Scientist: The starting design is a nanobody against a ferrous iron transporter FeoA-like domain-containing protein from Chloroflexota.

Target: MKQESTSPSNTLPLSLTPQGETVLIEQIRGGKKMRQRLMDLGLNQGARIRIIKNEMPGPLIIAVKKDGRLALGRGMSQKIMVTLVREDNPSGEK

Starting nanobody: QVQLVESGGGLVQAGGSLRLSCAASGRTSSIKVMGWFRQAQGKEREFVATIFLENGSIYYTNSVKGRFTISRDDATNTVYLQMNSLKPEDTAIYYCAAVLLVIDPSTGRRQLYLYWGQGTQVTVSS

In silico complex, binder last:
Amino acid sequence: MKQESTSPSNTLPLSLTPQGETVLIEQIRGGKKMRQRLMDLGLNQGARIRIIKNEMPGPLIIAVKKDGRLALGRGMSQKIMVTLVREDNPSGEK
Amino acid sequence: QVQLVESGGGLVQAGGSLRLSCAASGRTSSIKVMGWFRQAQGKEREFVATIFLENGSIYYTNSVKGRFTISRDDATNTVYLQMNSLKPEDTAIYYCAAVLLVIDPSTGRRQLYLYWGQGTQVTVSS
């Protein structure tokens, strides 16, 4: 039987994002405290981030905004849902 | 298009082992990441293990590290999850996932797609 649930999603966990890609945060699935910590670091819904290093061993290294770099634990990064950056961001958060 | 077929689930006693397989077919050359997630009843789907195909990097969630091993067979486009020392808390539906990077021929844009398999049940009895 063919897999009818194989329709793809454009949204994926940050932890699964290939190195070198630039993505937008669509949703954070963590608890209130985790969401607030991430927001304080600039990792809110609509934030643009680039995957700098996604290699073993070690944390996920990302670039946030202009030139801020952060190290994220893998548990945290699996709760951040992202999609690829479009050519521009006309529907960015308002 | 990619299709993912999981197999190898079942009922096993605590302390036992199972090996899950996920065979990918279709546009497999575009796959960049493959991995396993699981969902216990009443809980959110959670990350278990991934393998990045370009550089071979492997990641595990902490609760399975040292007990589970992800591996792949490039010749058959199949990823395996060897699960040892199974515990009742490992009971869940296990889903294979694949991330594809595709260049849109009409626009030249890079696109990421996340595909899921149908899932295979793993039940660990005490």
């Amino acid at each position: 039987m063919k897999q009818e649930s194989t329709s793809p999603s454009n949204t994926l966990p940050l932890s699964l994002t290939p190195q070198g890609e630039t993505v937008l945060i669509e949703q954070i699935r963590g608890g209130k405290k985790m969401r607030q910590r991430l927001m304080d670091l600039g990792l809110n819904q609509g934030a643009r981030i680039r995957i700098i290093k996604n290699e073993m061993p070690g944390p996920l290294i990302i670039a946030v905004k202009k030139d801020g770099r952060l190290a994220l634990g893998r548990g945290m990064s699996q709760k951040i849902m992202v999609t690829l950056v479009r050519e521009d961001n006309p529907s960015g958060e308002k | 298009q990619v299709q993912l077929v999981e197999s190898g689930g079942g009922l096993v006693q605590a302390g036992g082992s199972l090996r899950l397989s996920c065979a990918a077919s279709g546009r497999t050359s575009s796959i960049k990441v493959m991995g396993w997630f699981r969902q216990a009843q009443g809980k959110e789907r959670e990350f278990v293990a991934t393998i990045f195909l370009e550089n071979g990097s492997i990641y595990y969630t902490n609760s399975v590290k040292g007990r589970f091993t992800i591996s792949r067979d490039d010749a058959t486009n199949t990823v395996y999850l060897q699960m040892n020392s199974l515990k009742p808390e490992d009971t869940a539906i296990y889903y294979c996932a694949a991330v594809l990077l595709v260049i849109d021929p009409s626009t030249g844009r890079r696109q990421l797609y996340l595909y899921w398999g149908q899932g295979t049940q793993v039940t660990v009895s005490s």

Numbering runs sequentially along each chain, with no antibody scheme. How does the binder sit?

Colleague: Its CDR3 lies along the target's P8 to P18 loop and reaches E21 and L84. CDR2 meets target N54 to M56 and R74, while framework F37 and F47 touch target P13, L16 and Q78. All the structures and outcomes here are computed predictions, not measurements.

Scientist: One candidate has V to T at position 33 and R to H at position 109. Binder V33 grazes target L16 and P18, and R109 grazes target R86. Does it outperform the starting template?

Colleague: No, they are predicted to bind alike, so the template stays. T33 hydrogen-bonds to the target's L16 backbone and H109 rests on target P90, with no apparent net benefit.

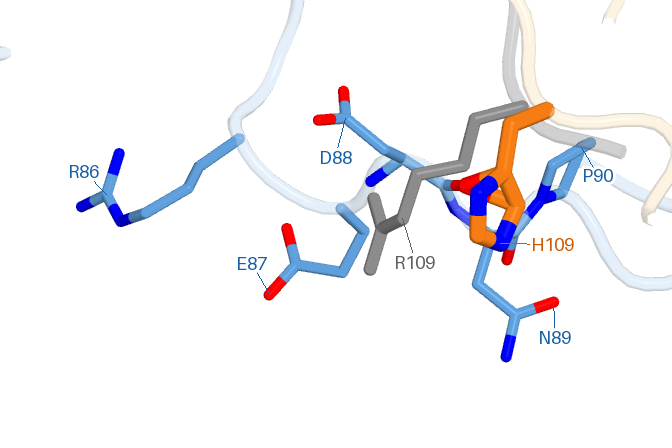
R to H at position 109 near target R86, E87 and P90, with the old side chain gray, the new one orange and target residues blue. These views use one predicted model apiece and draw its polar contacts as dashes; only those that persist from model to model count as bonds in the text.

Scientist: Take I to T at position 58, R to Q at position 109 and Y to L at position 113. The old residues skim target M56, skim R86 and lie against P8, respectively. Do these mutations hurt binding?

Colleague: No, they are predicted to help, and this becomes the template. Q109 meets target R86 and hydrogen-bonds to the E87 backbone, L113 contacts target N10, and T58 still skims M56. Removing a positive charge near R86 may help, but the mutations share the credit.

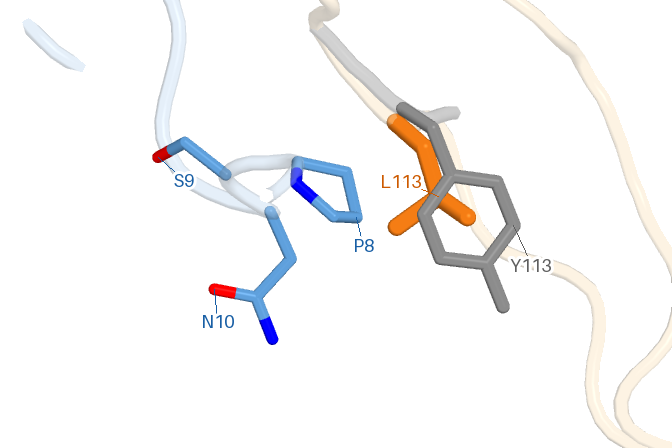
Y to L at position 113 beside target P8, S9 and N10.

Scientist: Consider P to S at position 105, Q to E at position 111 and L to Y at position 113. Binder P105 has no lasting contact, Q111 brushes target L84, and L113 sits on N10. If built, would this beat the template?

Colleague: Probably not; it is predicted to fall short. Y113 only brushes target P8 to N10, while positions 105 and 111 gain nothing. Leucine may fit that loop better, though it isn't changed alone.

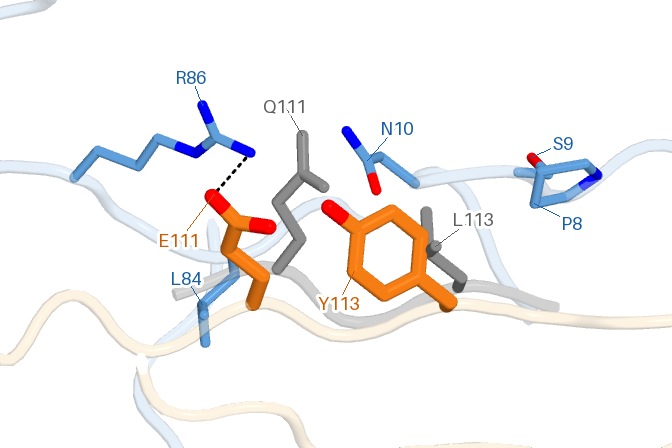
L to Y at position 113 and Q to E at position 111, with target P8 to N10, L84 and R86.

Scientist: What about V to I at position 99, R to S at position 110 and L to F at position 113? Binder V99 touches target L12 and L16, R110 salt-bridges E21 and touches L84, and L113 meets N10. Is binding preserved, improved or reduced?

Colleague: Greatly reduced, by prediction, with no reliable placement on the target. Serine cannot make the salt bridge, a plausible cost, but the two bulkier residues could also contribute.

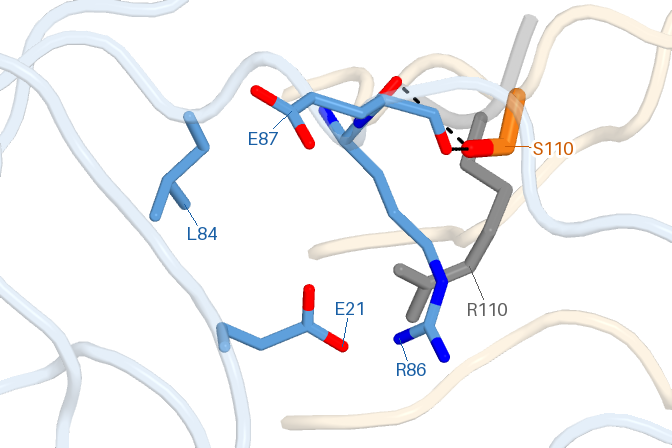
R to S at position 110 near target E21 and L84.

Scientist: Now L to F at position 114 alone. Binder L114 pairs backbones with target S9 and rests on L12. Does phenylalanine outperform it?

Colleague: No, it underperforms in the prediction. F114 keeps the backbone hydrogen bond and reaches target P13 and L16, but binder V33 and F52 lose target P18, and L113 loses N10. The ring seems to gain local contact at the expense of the wider fit.

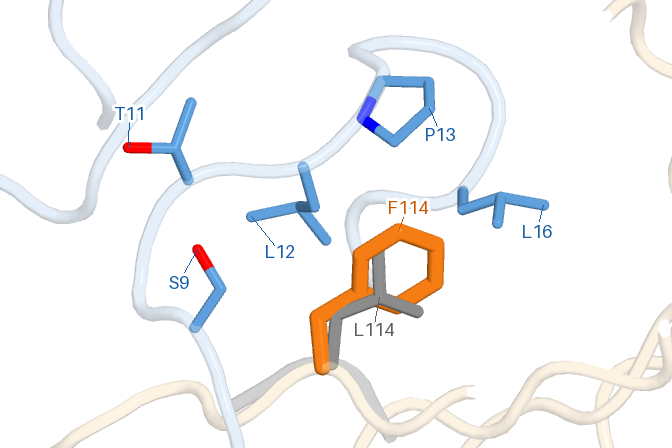
L to F at position 114 among target S9, L12, P13 and L16.

Scientist: In CDR2, Y59 lies against target M56 and R74. Does Y to I at position 59 hurt binding?

Colleague: No, predicted binding improves greatly, and I59 joins the template. It keeps both contacts and adds target S15, N54 and E55. Binder F47 now meets S15 too, and T50 hydrogen-bonds to the S15 backbone. A compact, branched side chain probably lets this face settle closer.

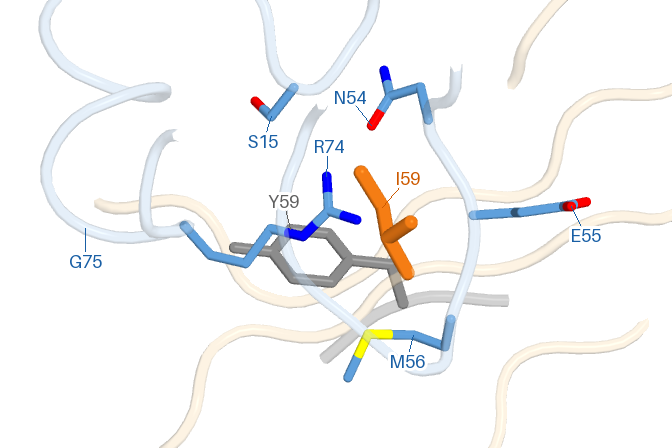
Y to I at position 59 among target S15, N54 to M56 and R74.

Scientist: Binder V33 now sits on target L16 and P18. If built, would V to I at position 33 beat the template?

Colleague: Probably not; it is expected to fall far short. I33 adds target T17, but binder F52 loses that residue, and F47 and T50 lose S15. Even one extra carbon may prop the surfaces apart.

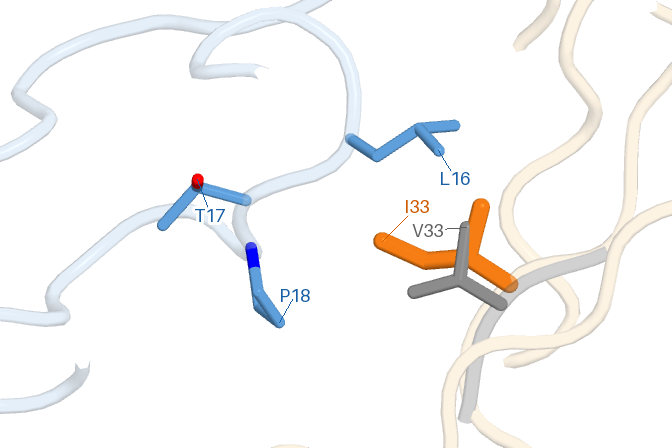
V to I at position 33 against target L16, T17 and P18.

Scientist: Take F to Y at position 52 with I to W at position 59. Binder F52 covers target T17, P18 and N54, and I59 spans S15, N54 to M56 and R74. Is binding preserved, improved or reduced?

Colleague: Sharply reduced in the model. Y52 hydrogen-bonds to target N54 and the S15 backbone but leaves T17 and P18, while W59 loses N54 and E55. Binder F47 and T50 also lose S15. Crowding is plausible, from either mutation or both.

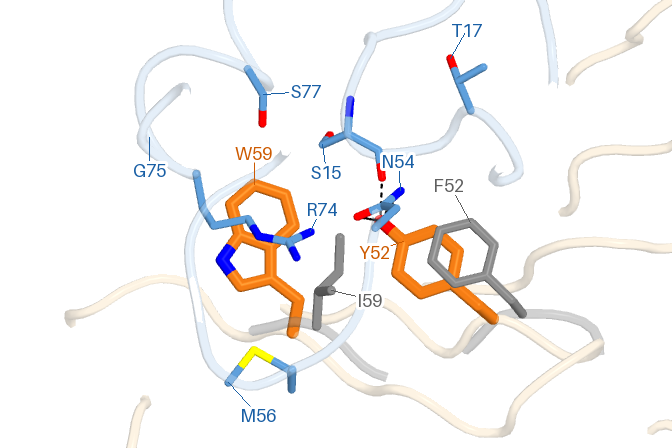
I to W at position 59 and F to Y at position 52 near target S15, N54, M56 and R74.

Scientist: Binder N55 only grazes target Q19. Does N to F at position 55 outperform the template?

Colleague: No, their predicted binding is about even, and N55 stays. The ring finds no stable partner, so it probably sits outside the interface.

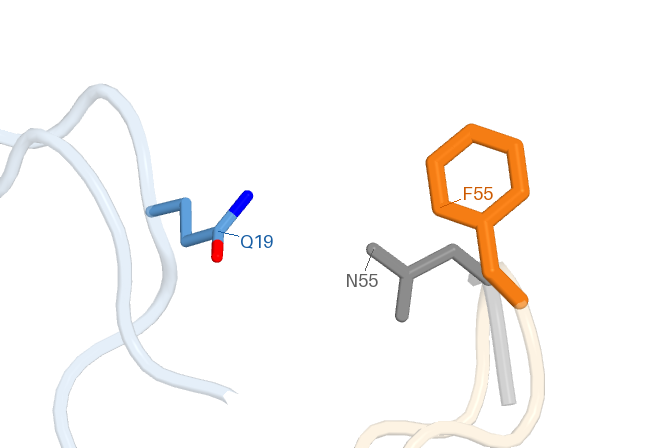
N to F at position 55 near target Q19.

Scientist: Consider F to Y at position 52, L to S at position 112 and L to Y at position 114. Binder F52 covers target T17, P18 and N54, L112 touches L84, and L114 holds S9, L12 and L16. Does this hurt binding?

Colleague: Yes, badly, according to the prediction, which gives no trustworthy arrangement. All three add hydroxyls at largely nonpolar contacts, a possible cause, but their effects can't be separated.

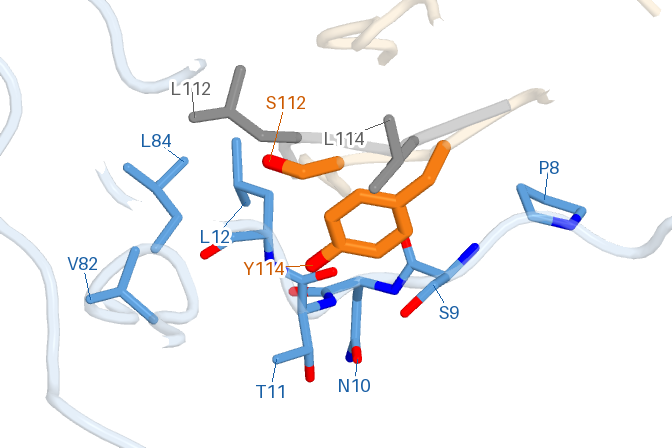
L to Y at position 114 and L to S at position 112, overlaid on the earlier design's pose near target S9, L12 and L84.

Scientist: What about I to Y at position 59, Q to R at position 111 and L to M at position 114? Binder I59 bridges target S15, N54 to M56 and R74, Q111 brushes L84, and L114 holds S9, L12 and L16. If built, would it beat the template?

Colleague: Probably not; it is predicted to be far weaker. Y59 hydrogen-bonds to the target's G75 backbone but gives up S15, N54 and E55. R111 puts positive charge near target R86, and M114 trades L16 for P13. Undoing the helpful isoleucine probably explains part of the loss.

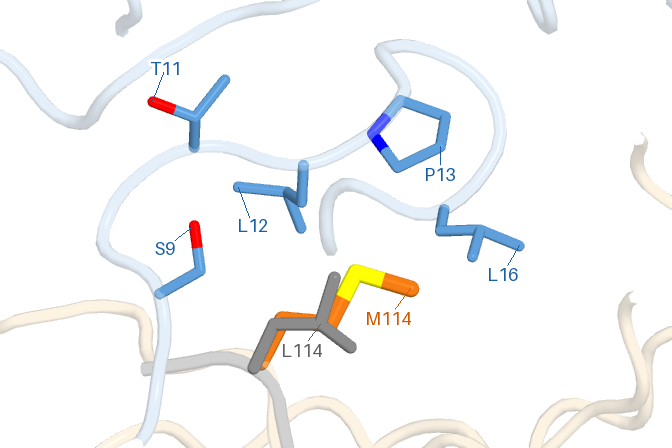
L to M at position 114 near target S9, L12, P13 and L16.

Scientist: Now F to M at position 52, R to K at position 110 and Q to G at position 111. The old residues respectively cover target T17, P18 and N54, engage E21 and L84, and brush L84. Is binding preserved, improved or reduced?

Colleague: Heavily reduced, as modelled, with no dependable pose to inspect. Losing the ring, shortening the charged side chain or loosening CDR3 with glycine could each matter.

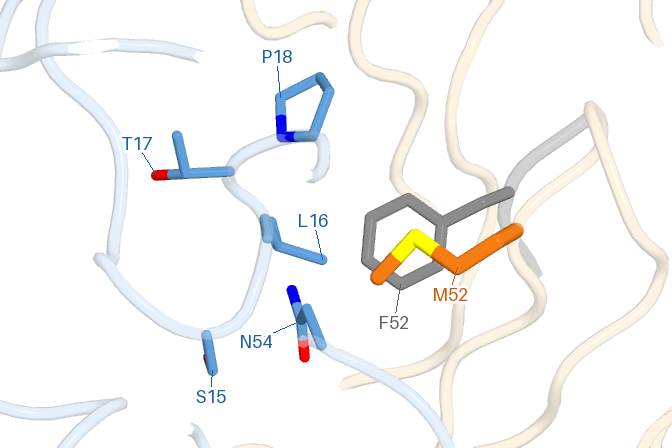
F to M at position 52 near target T17, P18 and N54.

Scientist: And F to Q at position 52 alone, replacing the ring on target T17, P18 and N54? Does that outperform the template?

Colleague: No, it is predicted to underperform by a wide margin. Q52 hydrogen-bonds to the target's N54 backbone but loses the ring's packing, and binder T50 and I59 lose target S15. This patch appears to need nonpolar cover more than a hydrogen bond.

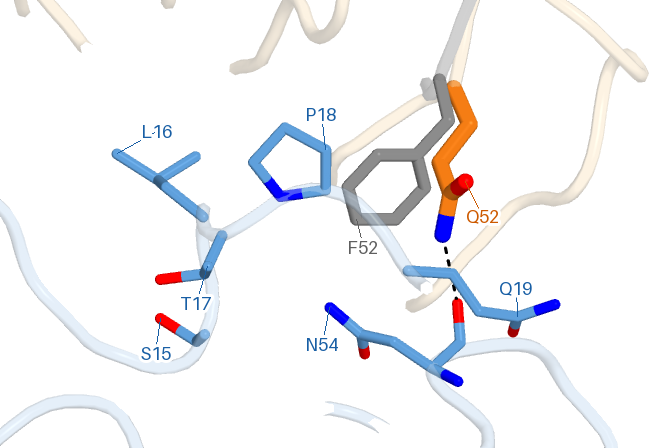
F to Q at position 52 near target T17, P18 and N54.

Scientist: Take T to I at position 58, Q to I at position 109 and L to M at position 114. In this template, T58 pairs backbones with target M56, Q109 bonds to the E87 backbone, and L114 holds S9, L12 and L16. Does this hurt binding?

Colleague: Yes, predicted binding drops steeply. Both isoleucines lose those hydrogen bonds. M114 adds target P13, yet binder V33 loses target L16, and F47 and T50 lose S15. The lost bonds and the methionine are both suspects.

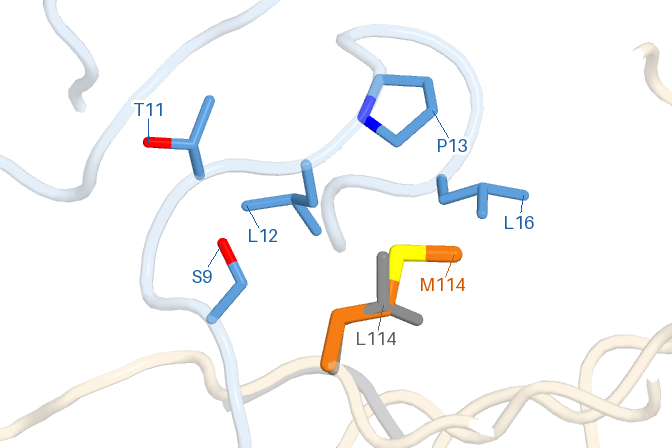
L to M at position 114 beside target S9, L12, P13 and L16.

Scientist: Consider A to Q at position 97 and L to F at position 112. Binder A97 skims target L16, and L112 rests on L84. If built, would this beat the template?

Colleague: Probably not; it is expected to bind far less well. Q97 still skims L16, and F112 adds target N10, L12 and P18. But the binder shifts, losing contacts from V33, F37 and F47, perhaps to accommodate the added bulk.

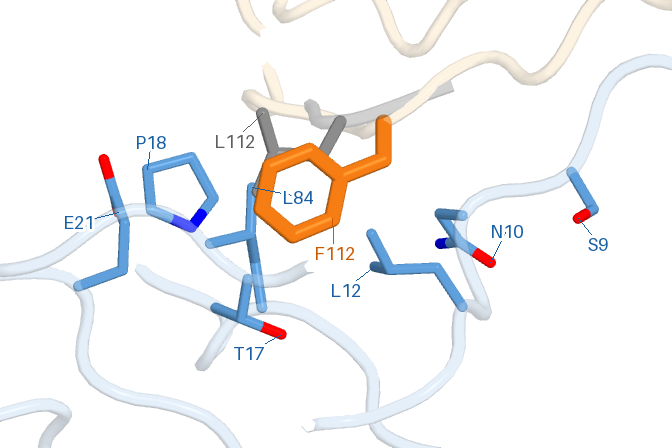
L to F at position 112 among target N10, L12, P18 and L84.

Scientist: What about K to R at position 32 with S to N at position 57? Binder K32 has no lasting contact in this template, and S57 hydrogen-bonds to target E55. Is binding preserved, improved or reduced?

Colleague: Improved, by prediction, and both enter the template. N57 keeps the hydrogen bond and also lies against E55, while binder F52 gains target L16. R32 finds no steady partner, so asparagine is the likelier contributor, though it isn't isolated.

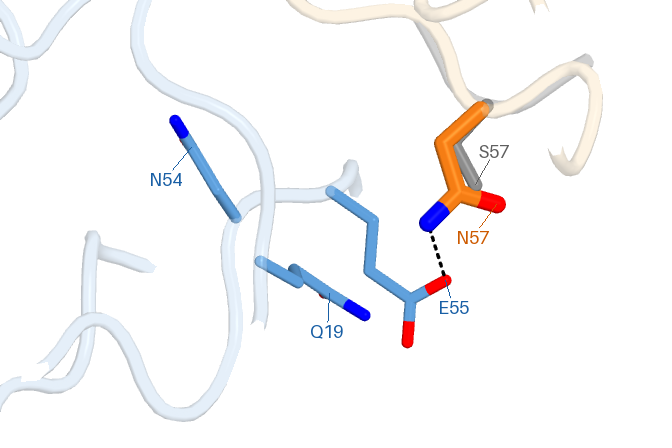
S to N at position 57 beside target N54 and E55.

Scientist: Now N to S at position 57 with L to M at position 114. Binder N57 bonds to and rests on target E55, and L114 holds S9, L12 and L16. Does this outperform the template?

Colleague: No, it underperforms greatly in the prediction. S57 keeps only the hydrogen bond. M114 reaches target P13, but binder V33 again loses L16, and F47 and T50 lose S15. Every M114 candidate fares poorly, suggesting methionine disturbs the fit, although it never appears alone.

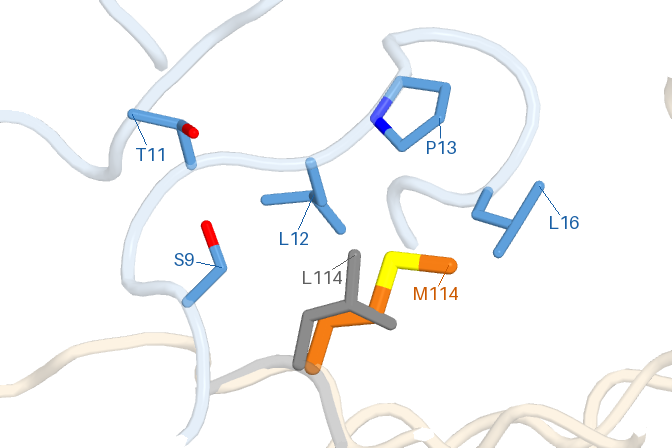
L to M at position 114 against target S9, L12, P13 and L16.

Scientist: Which design is best overall?

Colleague: The template carrying R32, N57, T58, I59, Q109 and L113. It has a confidently modelled interface and is predicted to bind far better than the start.

Final nanobody: QVQLVESGGGLVQAGGSLRLSCAASGRTSSIRVMGWFRQAQGKEREFVATIFLENGNTIYTNSVKGRFTISRDDATNTVYLQMNSLKPEDTAIYYCAAVLLVIDPSTGQRQLLLYWGQGTQVTVSS

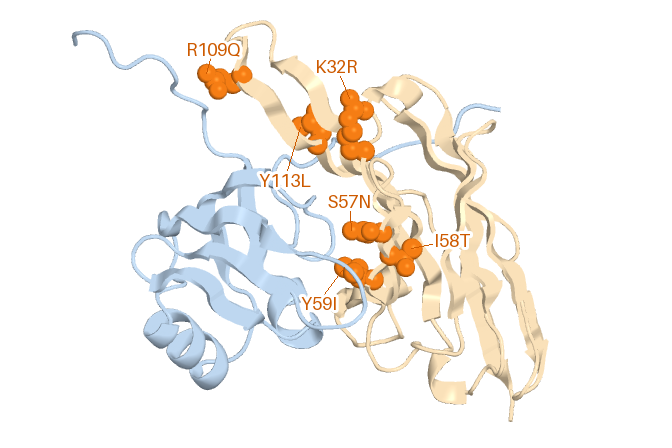
The whole final complex, with the target pale blue, the binder pale orange and side chains that differ from the start as orange spheres.

Scientist: So what does this target want from a binder?

Colleague: The predictions favor snug nonpolar cover of its L12 to P18 stretch by binder V33, F37, F52, V99 and L114. They favor compact isoleucine at position 59, with F47 and T50 seated against target S15. Around that core, the best design has binder N57 bonding to target E55, Q109 to the E87 backbone and R110 pairing with E21, while leucines at positions 112 and 113 cover target L84, P8 and N10.

They disfavor extra bulk at binder positions 33 and 114, aromatic rings at 59 and polar glutamine at 52. Above all, they disfavor gaining a local contact at the cost of the hold on target S15 and L16.